The target was the putative protease YdeA from Clostridium.

Target sequence: MKKEILVFIFDGYADWESAYICSELNGAETDYIVKTISIDKEPKVSMGGFRIIPDYSVIDHPKNFEMLLLIGGYAWSEQKNNAIKPVVEHAVQNHIHSSSNL

Starting nanobody, numbered sequentially: QVQLVESGGGLAQAGGSLRLSCAASGRFSDHYIMAWFRQPPGKEREFVAAGIFILGITYYADSVKGRFTISRDNAKNTVYLQMNSLKPEDTAVYYCAASPVVPLSSEAAYGYWGQGTQVTVSS

A model of the two together, with the target as the first chain:
């Protein structure tokens, strides 16, 4: 069963920052699958003009994911993107606790 | 492309303070997680503190909570570790690290590392 890597996308996200790592992680030869998450389920338009429908929103994100990738882009100054904060906090809580037990 | 250089290490007395700096150069992004790790003599490297400053999120190892503060100066592209109430067990080489990936506390998640700065706390 493949482990999910979440990529936070938003209008104006930098395609190039995610492109290489996503291509390396998302493949038949890896233990990973890449999924996208955003503040809602509405399509997001990258800096390169690609229109992406998120797999998850911040409301329906999976409880179990291996990594959360934060990428650059023009819209980080927009206050609505702060809605990703609870997902980040969830990930940090789970991993900090797990690292303490290792 | 990203280079991290620590400074501010040195000798301190127990109960004293030091401030470490981590200067980032190259294409450093505001959304990166910035962290401090330390390696005490004869021990494995351990997590100290991390910040996701664009979101106002900071995290600390239990051993340093309330004594250490991680912060960032965006104008200088520099991350700080303010270390107060120092103890001899804080003696270590301190490393700055950066990554766009959560989790924060696992050193394996960090792709960029500084060379380290020595902190020695005498009793």

All structures and binding outcomes described here were computed predictions, not measurements.

## Trial 1: p.Asp30Leu

Binder Asp30, in CDR1, had no stable target contact. In predicted binding, the mutation was neither a gain nor a loss against the starting design, which remained the template (the best design so far). The pose shifted, but leucine likewise found no partner.

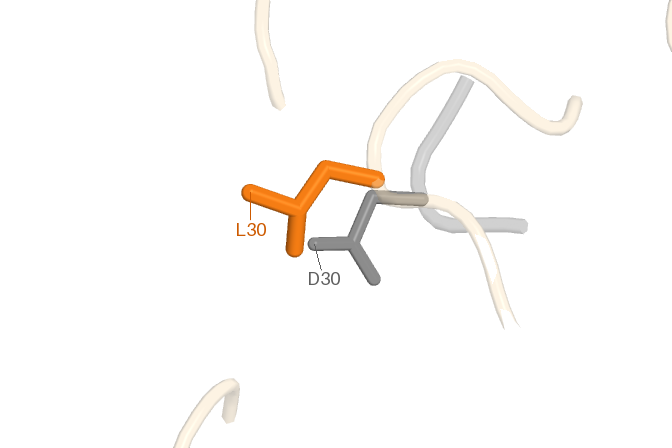
p.Asp30Leu, with the old side chain gray and the new orange; target residues, otherwise blue, are too distant to appear. In every panel, a dashed line is a polar contact in that particular model; the description keeps to bonds found in a majority of the models.

## Trial 2: p.Tyr59Phe

Binder Tyr59, in CDR2, rested against target Val92 and Ile96. The variant was predicted to bind about as tightly as the template and was not adopted. Phenylalanine kept both hydrophobic contacts, suggesting that the hydroxyl was dispensable.

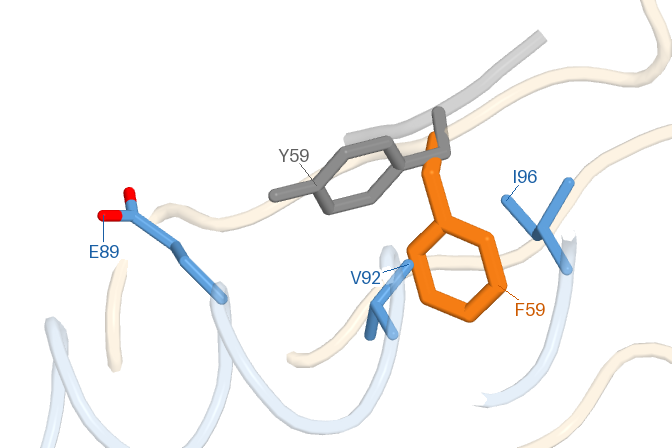
p.Tyr59Phe beside target Glu89, Val92 and Ile96.

## Trial 3: p.Ser29Phe/p.Pro103Gln/p.Ser106Arg

Ser29 in CDR1 grazed target Glu17; in CDR3, Pro103 lay against target His95 and Ser106 had no lasting partner. The variant showed better predicted binding and became the template. Gln103 stayed against His95, Arg106 brushed target Ser99, and Phe29 made no stable contact. A flexible, polar glutamine may suit His95, but no mutation could be credited individually.

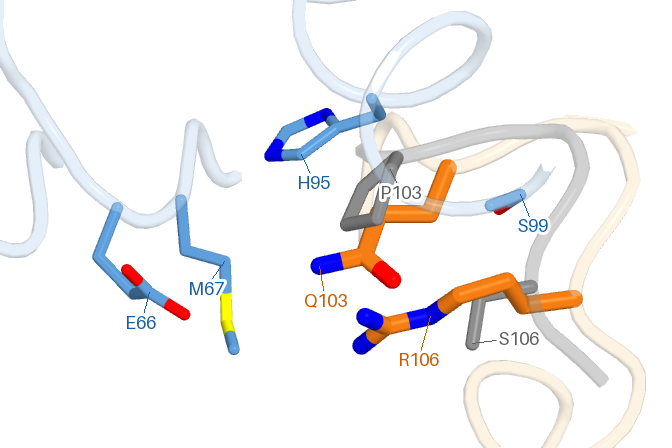
p.Pro103Gln/p.Ser106Arg beside target His95 and Ser99.

## Trial 4: p.Arg27Tyr/p.Ile54Gln/p.Val102Tyr

Arg27 in CDR1 had no consistent partner, and Ile54 in CDR2 touched target Trp76. Val102 in CDR3 sat against target Leu68 and Leu70, its backbone hydrogen-bonded to Leu68 and His95. The mutations seemed to diminish predicted affinity sharply and were discarded. No reliable pose emerged; tyrosine may have crowded the target strand, or glutamine weakened a hydrophobic contact.

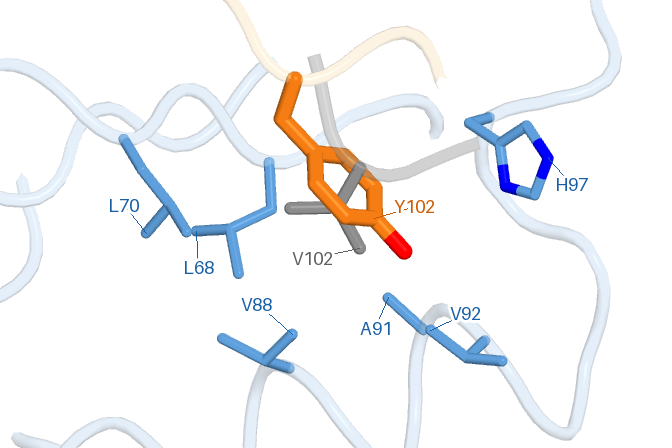
p.Val102Tyr beside target Leu68, Leu70, Val88 and Val92.

## Trial 5: p.Arg27Leu/p.Val102Trp/p.Leu104Tyr

Binder Arg27 and Val102 were replaced again, along with CDR3 Leu104, which touched target Val92. With these mutations, binding was expected to be far poorer, and the template stood. The nanobody could not be placed with confidence. Both this variant and the previous one put an aromatic ring at 102, suggesting limited room there, although neither isolated that mutation.

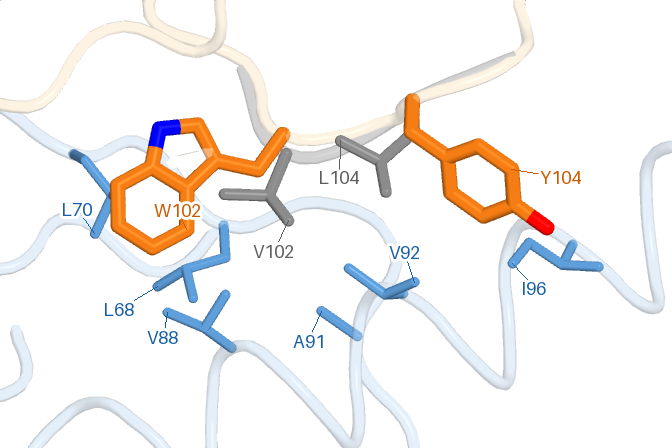
p.Val102Trp/p.Leu104Tyr laid onto the template's pose, beside target Leu68, Leu70, Val92 and Ile96.

## Trial 6: p.His31Met/p.Leu55Met/p.Pro100Met

His31 in CDR1 hydrogen-bonded to target Glu17 and the Gly72 backbone, also touching Leu70, Ile71 and Trp76. Leu55 in CDR2 nestled among target Trp76, Ile84, Lys85 and Val88, while Pro100 in CDR3 paired backbones with target Leu70. In modelled binding, the combination neither gained nor lost appreciably, so the template was kept.

Met31 lost the hydrogen bonds, Met55 preserved leucine's contacts, and Met100 added packing against Glu17 and Leu70. Binder Phe28 gained contacts while Ile57 and Tyr59 lost some, so opposing effects may have cancelled.

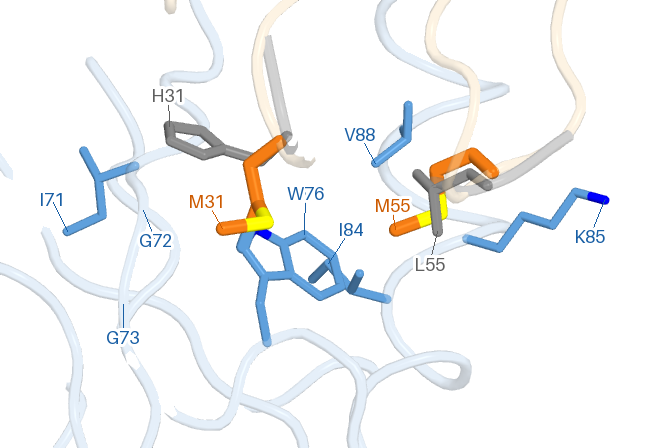
p.His31Met/p.Leu55Met beside target Ile71, Gly72, Trp76 and Lys85.

## Trial 7: p.Pro100Thr

Binder Pro100 engaged target Leu70 through a backbone hydrogen bond. The resulting nanobody was computed to be about as tight a binder as the template, which stayed. Threonine kept that bond, probably because backbone pairing does not require proline's ring.

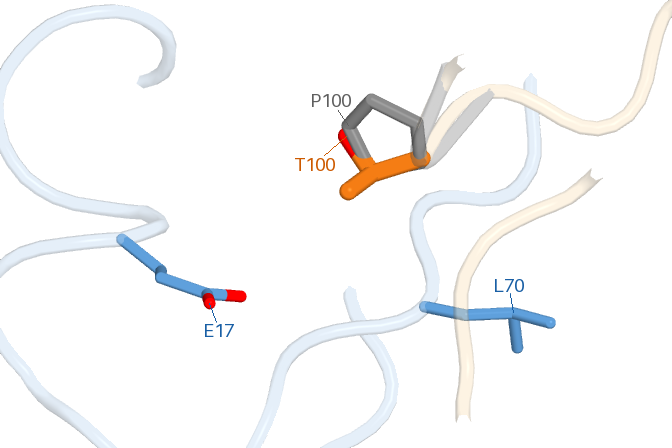
p.Pro100Thr beside target Glu17 and Leu70.

## Trial 8: p.Ile57Leu

Ile57 in CDR2 leaned on Lys85 and Val88 in a target helix. The variant showed better computed binding and became the template. Leucine kept both contacts and reached target Glu89, while binder Leu55 gained target Asn82. Moving the side-chain branch farther from the backbone may have improved the fit along the helix.

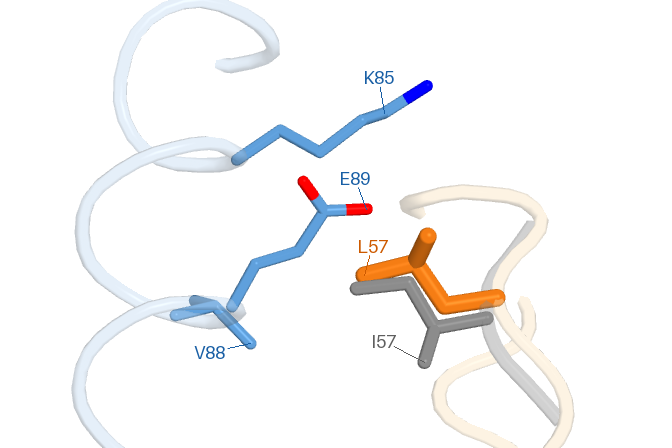
p.Ile57Leu beside target Lys85, Val88 and Glu89.

## Trial 9: p.Tyr32Leu

Tyr32 in CDR1 only skimmed target Glu17. The mutation seemed to enhance predicted affinity and was carried into the template. Leucine touched Glu17 just as lightly, while binder His31 and Leu57 lost contact with target Leu70 and Val88, respectively. The contacts did not explain the gain.

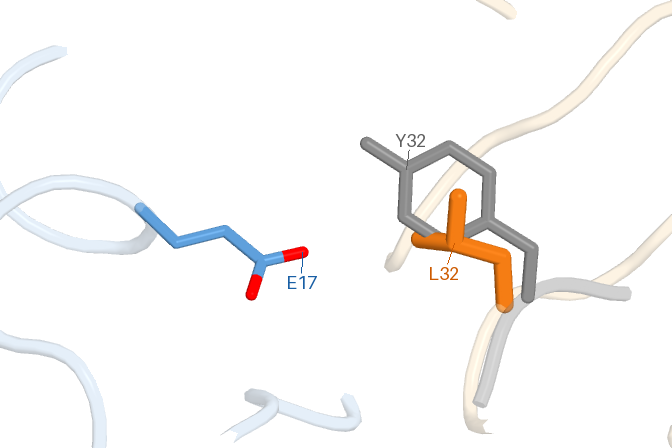
p.Tyr32Leu beside target Glu17.

## Trial 10: p.Asp30Leu

Binder Asp30 still lacked a stable partner in the updated template. With leucine there, binding was expected to be comparable, and the mutation was not retained. Leucine again made no lasting contact, consistent with a position outside the interface.

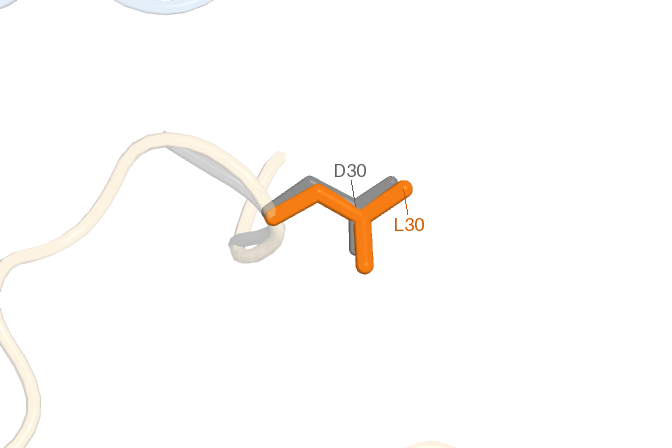
p.Asp30Leu, with no target residue near enough to draw.

## Trial 11: p.His31Val/p.Ile54Asp/p.Leu104Val

Binder His31 hydrogen-bonded to target Glu17 and Gly72, while binder Ile54 and Leu104 touched target Trp76 and Val92, respectively. In predicted binding, the combination was a large step backward and was dropped. Val31 packed without hydrogen bonds, Asp54 hydrogen-bonded to Trp76, and Val104 still reached Val92. Losing histidine's bonds or partly burying a charge beside tryptophan may have been costly; the trial did not separate these effects.

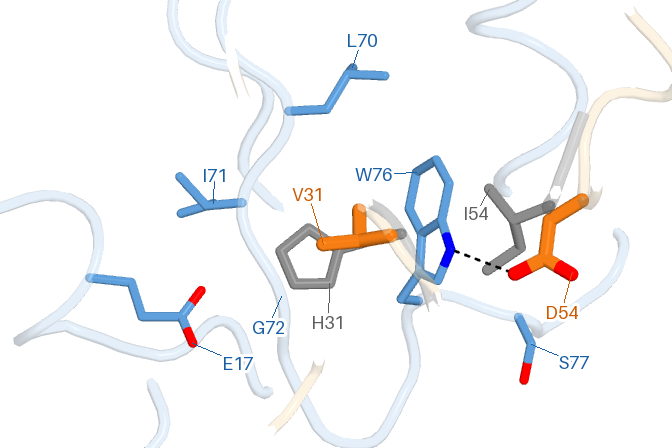
p.His31Val/p.Ile54Asp beside target Glu17, Gly72 and Trp76.

## Trial 12: p.Val102Ser

Binder Val102 lay against target Leu68 and Leu70, pairing backbones with Leu68. The resulting nanobody was predicted to be a far looser binder than the template, which was kept. Serine preserved the pairing and added a hydrogen bond to the Leu68 backbone, but lost Leu70; binder Gln103 also lost its hydrogen bond to target His95. A small polar group apparently could not replace hydrophobic packing against the leucines.

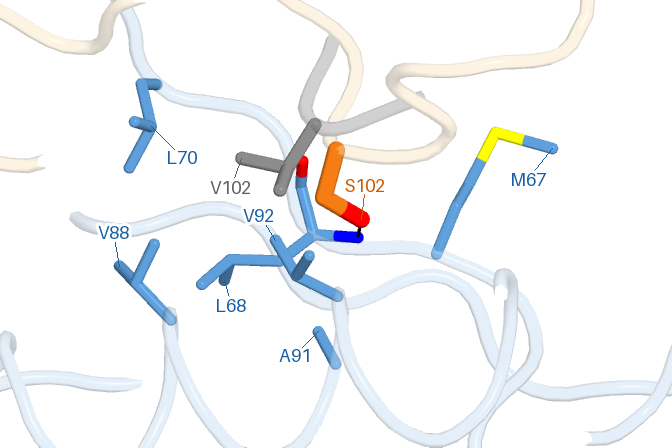
p.Val102Ser beside target Met67, Leu68 and Leu70.

## Trial 13: p.Arg27Gly/p.Gln103Phe/p.Leu104Phe

In this template, binder Arg27 and Gln103 hydrogen-bonded to target Tyr74 and His95, respectively, and Leu104 touched target Val92. The variant showed much poorer modelled binding and was set aside. Both hydrogen bonds disappeared, although Phe103 added target Glu66 and Met67, and Phe104 added target Ile96. The extra packing may not have repaid the lost polar contacts.

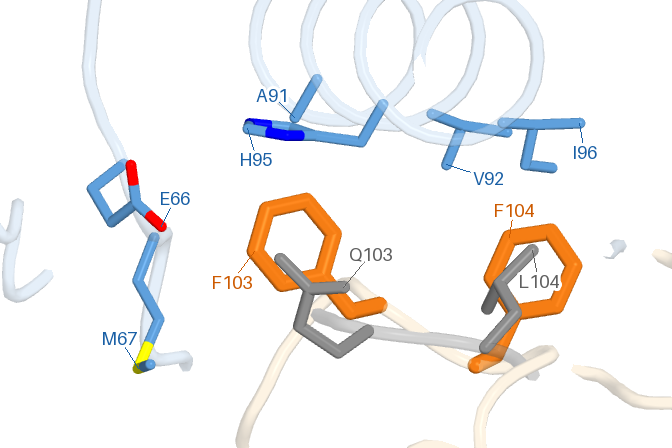
p.Gln103Phe/p.Leu104Phe beside target Glu66, Met67, His95 and Ile96.

## Trial 14: p.Ile33Asp/p.Leu104Tyr/p.Arg106Leu

Ile33 in CDR1 grazed target Leu70; in CDR3, Leu104 met target Val92 and Arg106 brushed target Asn101. The mutations seemed to reduce computed affinity greatly, leaving the template unchanged. Asp33 had no stable contact, Tyr104 added target Ile96, and Leu106 skimmed target Ser99 and Leu102. A charge near the hydrophobic strand or bulk at 104 may have hurt, but the contacts gave no clear explanation.

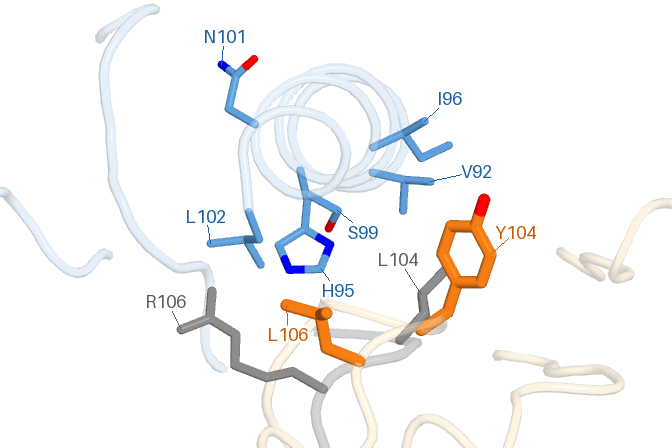
p.Leu104Tyr/p.Arg106Leu beside target Val92, Ile96, Ser99 and Asn101.

## Trial 15: p.His31Leu/p.Leu57Tyr/p.Pro100Tyr

Binder His31 hydrogen-bonded to target Glu17 and Gly72, binder Leu57 touched target Lys85 and Glu89, and binder Pro100 paired with target Leu70. With all three replaced, binding was predicted to be far poorer, and the template was retained. No dependable pose was obtained. The tyrosines may have crowded the interface, compounding the loss of histidine's polar ring.

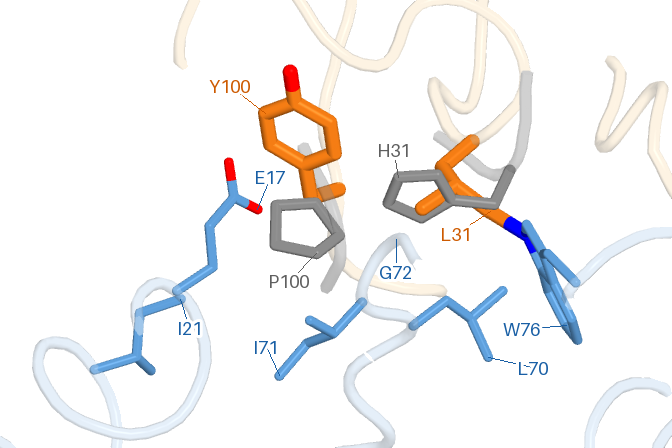
p.His31Leu/p.Pro100Tyr beside target Glu17, Ile21, Leu70 and Trp76.

## Trial 16: p.Leu104Val

Binder Leu104 rested on the target helix at Val92. In predicted binding, the mutation was neither an advance nor a setback and was not adopted. The smaller valine kept that contact, suggesting that the loss in trial 11 arose mainly at positions 31, 54 or both.

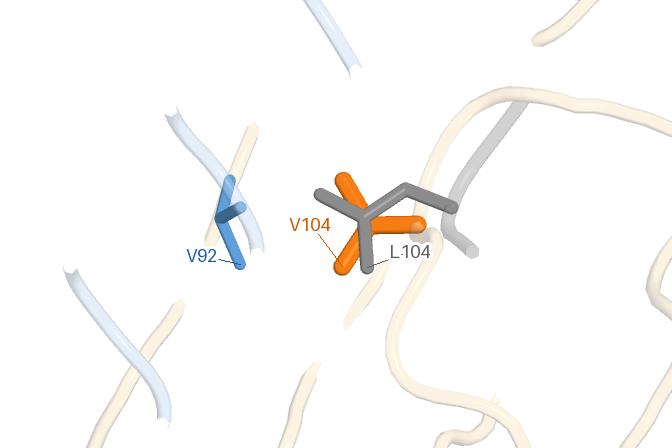
p.Leu104Val beside target Val92.

## Final design

The best design came from trial 9 and carried p.Ser29Phe/p.Tyr32Leu/p.Ile57Leu/p.Pro103Gln/p.Ser106Arg. It was predicted to bind far better than the starting nanobody, with moderate confidence in the interface.

Final sequence: QVQLVESGGGLAQAGGSLRLSCAASGRFFDHLIMAWFRQPPGKEREFVAAGIFILGLTYYADSVKGRFTISRDNAKNTVYLQMNSLKPEDTAVYYCAASPVVQLSREAAYGYWGQGTQVTVSS

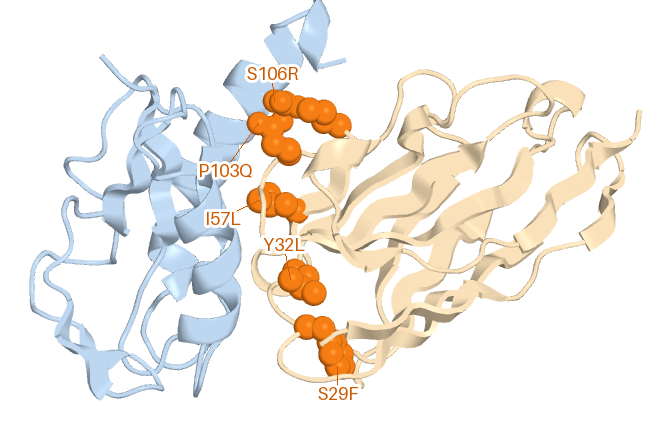
The final complex, with the target pale blue, the binder pale orange and the mutated side chains as orange spheres.

## What the predictions favored

The predictions favored a CDR3 that paired its backbone, at positions 100 and 102, with target strand residues Leu70 and Leu68. Position 100 accepted proline or threonine, whereas 102 appeared to need a compact hydrophobe such as valine. Gln103 supplied a hydrogen bond to target His95, and leucine or valine at 104 covered target Val92.

In CDR2, aliphatic residues at 54, 55 and 57 covered target Trp76 and the adjoining helix. Leucine was preferred to isoleucine at 57, and tyrosine or phenylalanine served at 59. In CDR1, leucine was preferred to tyrosine at 32, and Phe28 lay against target Trp16, Met47, Gly73 and Tyr74. Binder Arg27 and His31 provided hydrogen bonds, although neither was tested alone and one combination tolerated Met31.

The clearest substitution to avoid was serine at binder position 102. Aromatic residues at 100 and 102 to 104, and aspartate at 33 or 54, also accompanied large predicted losses, though only alongside other mutations.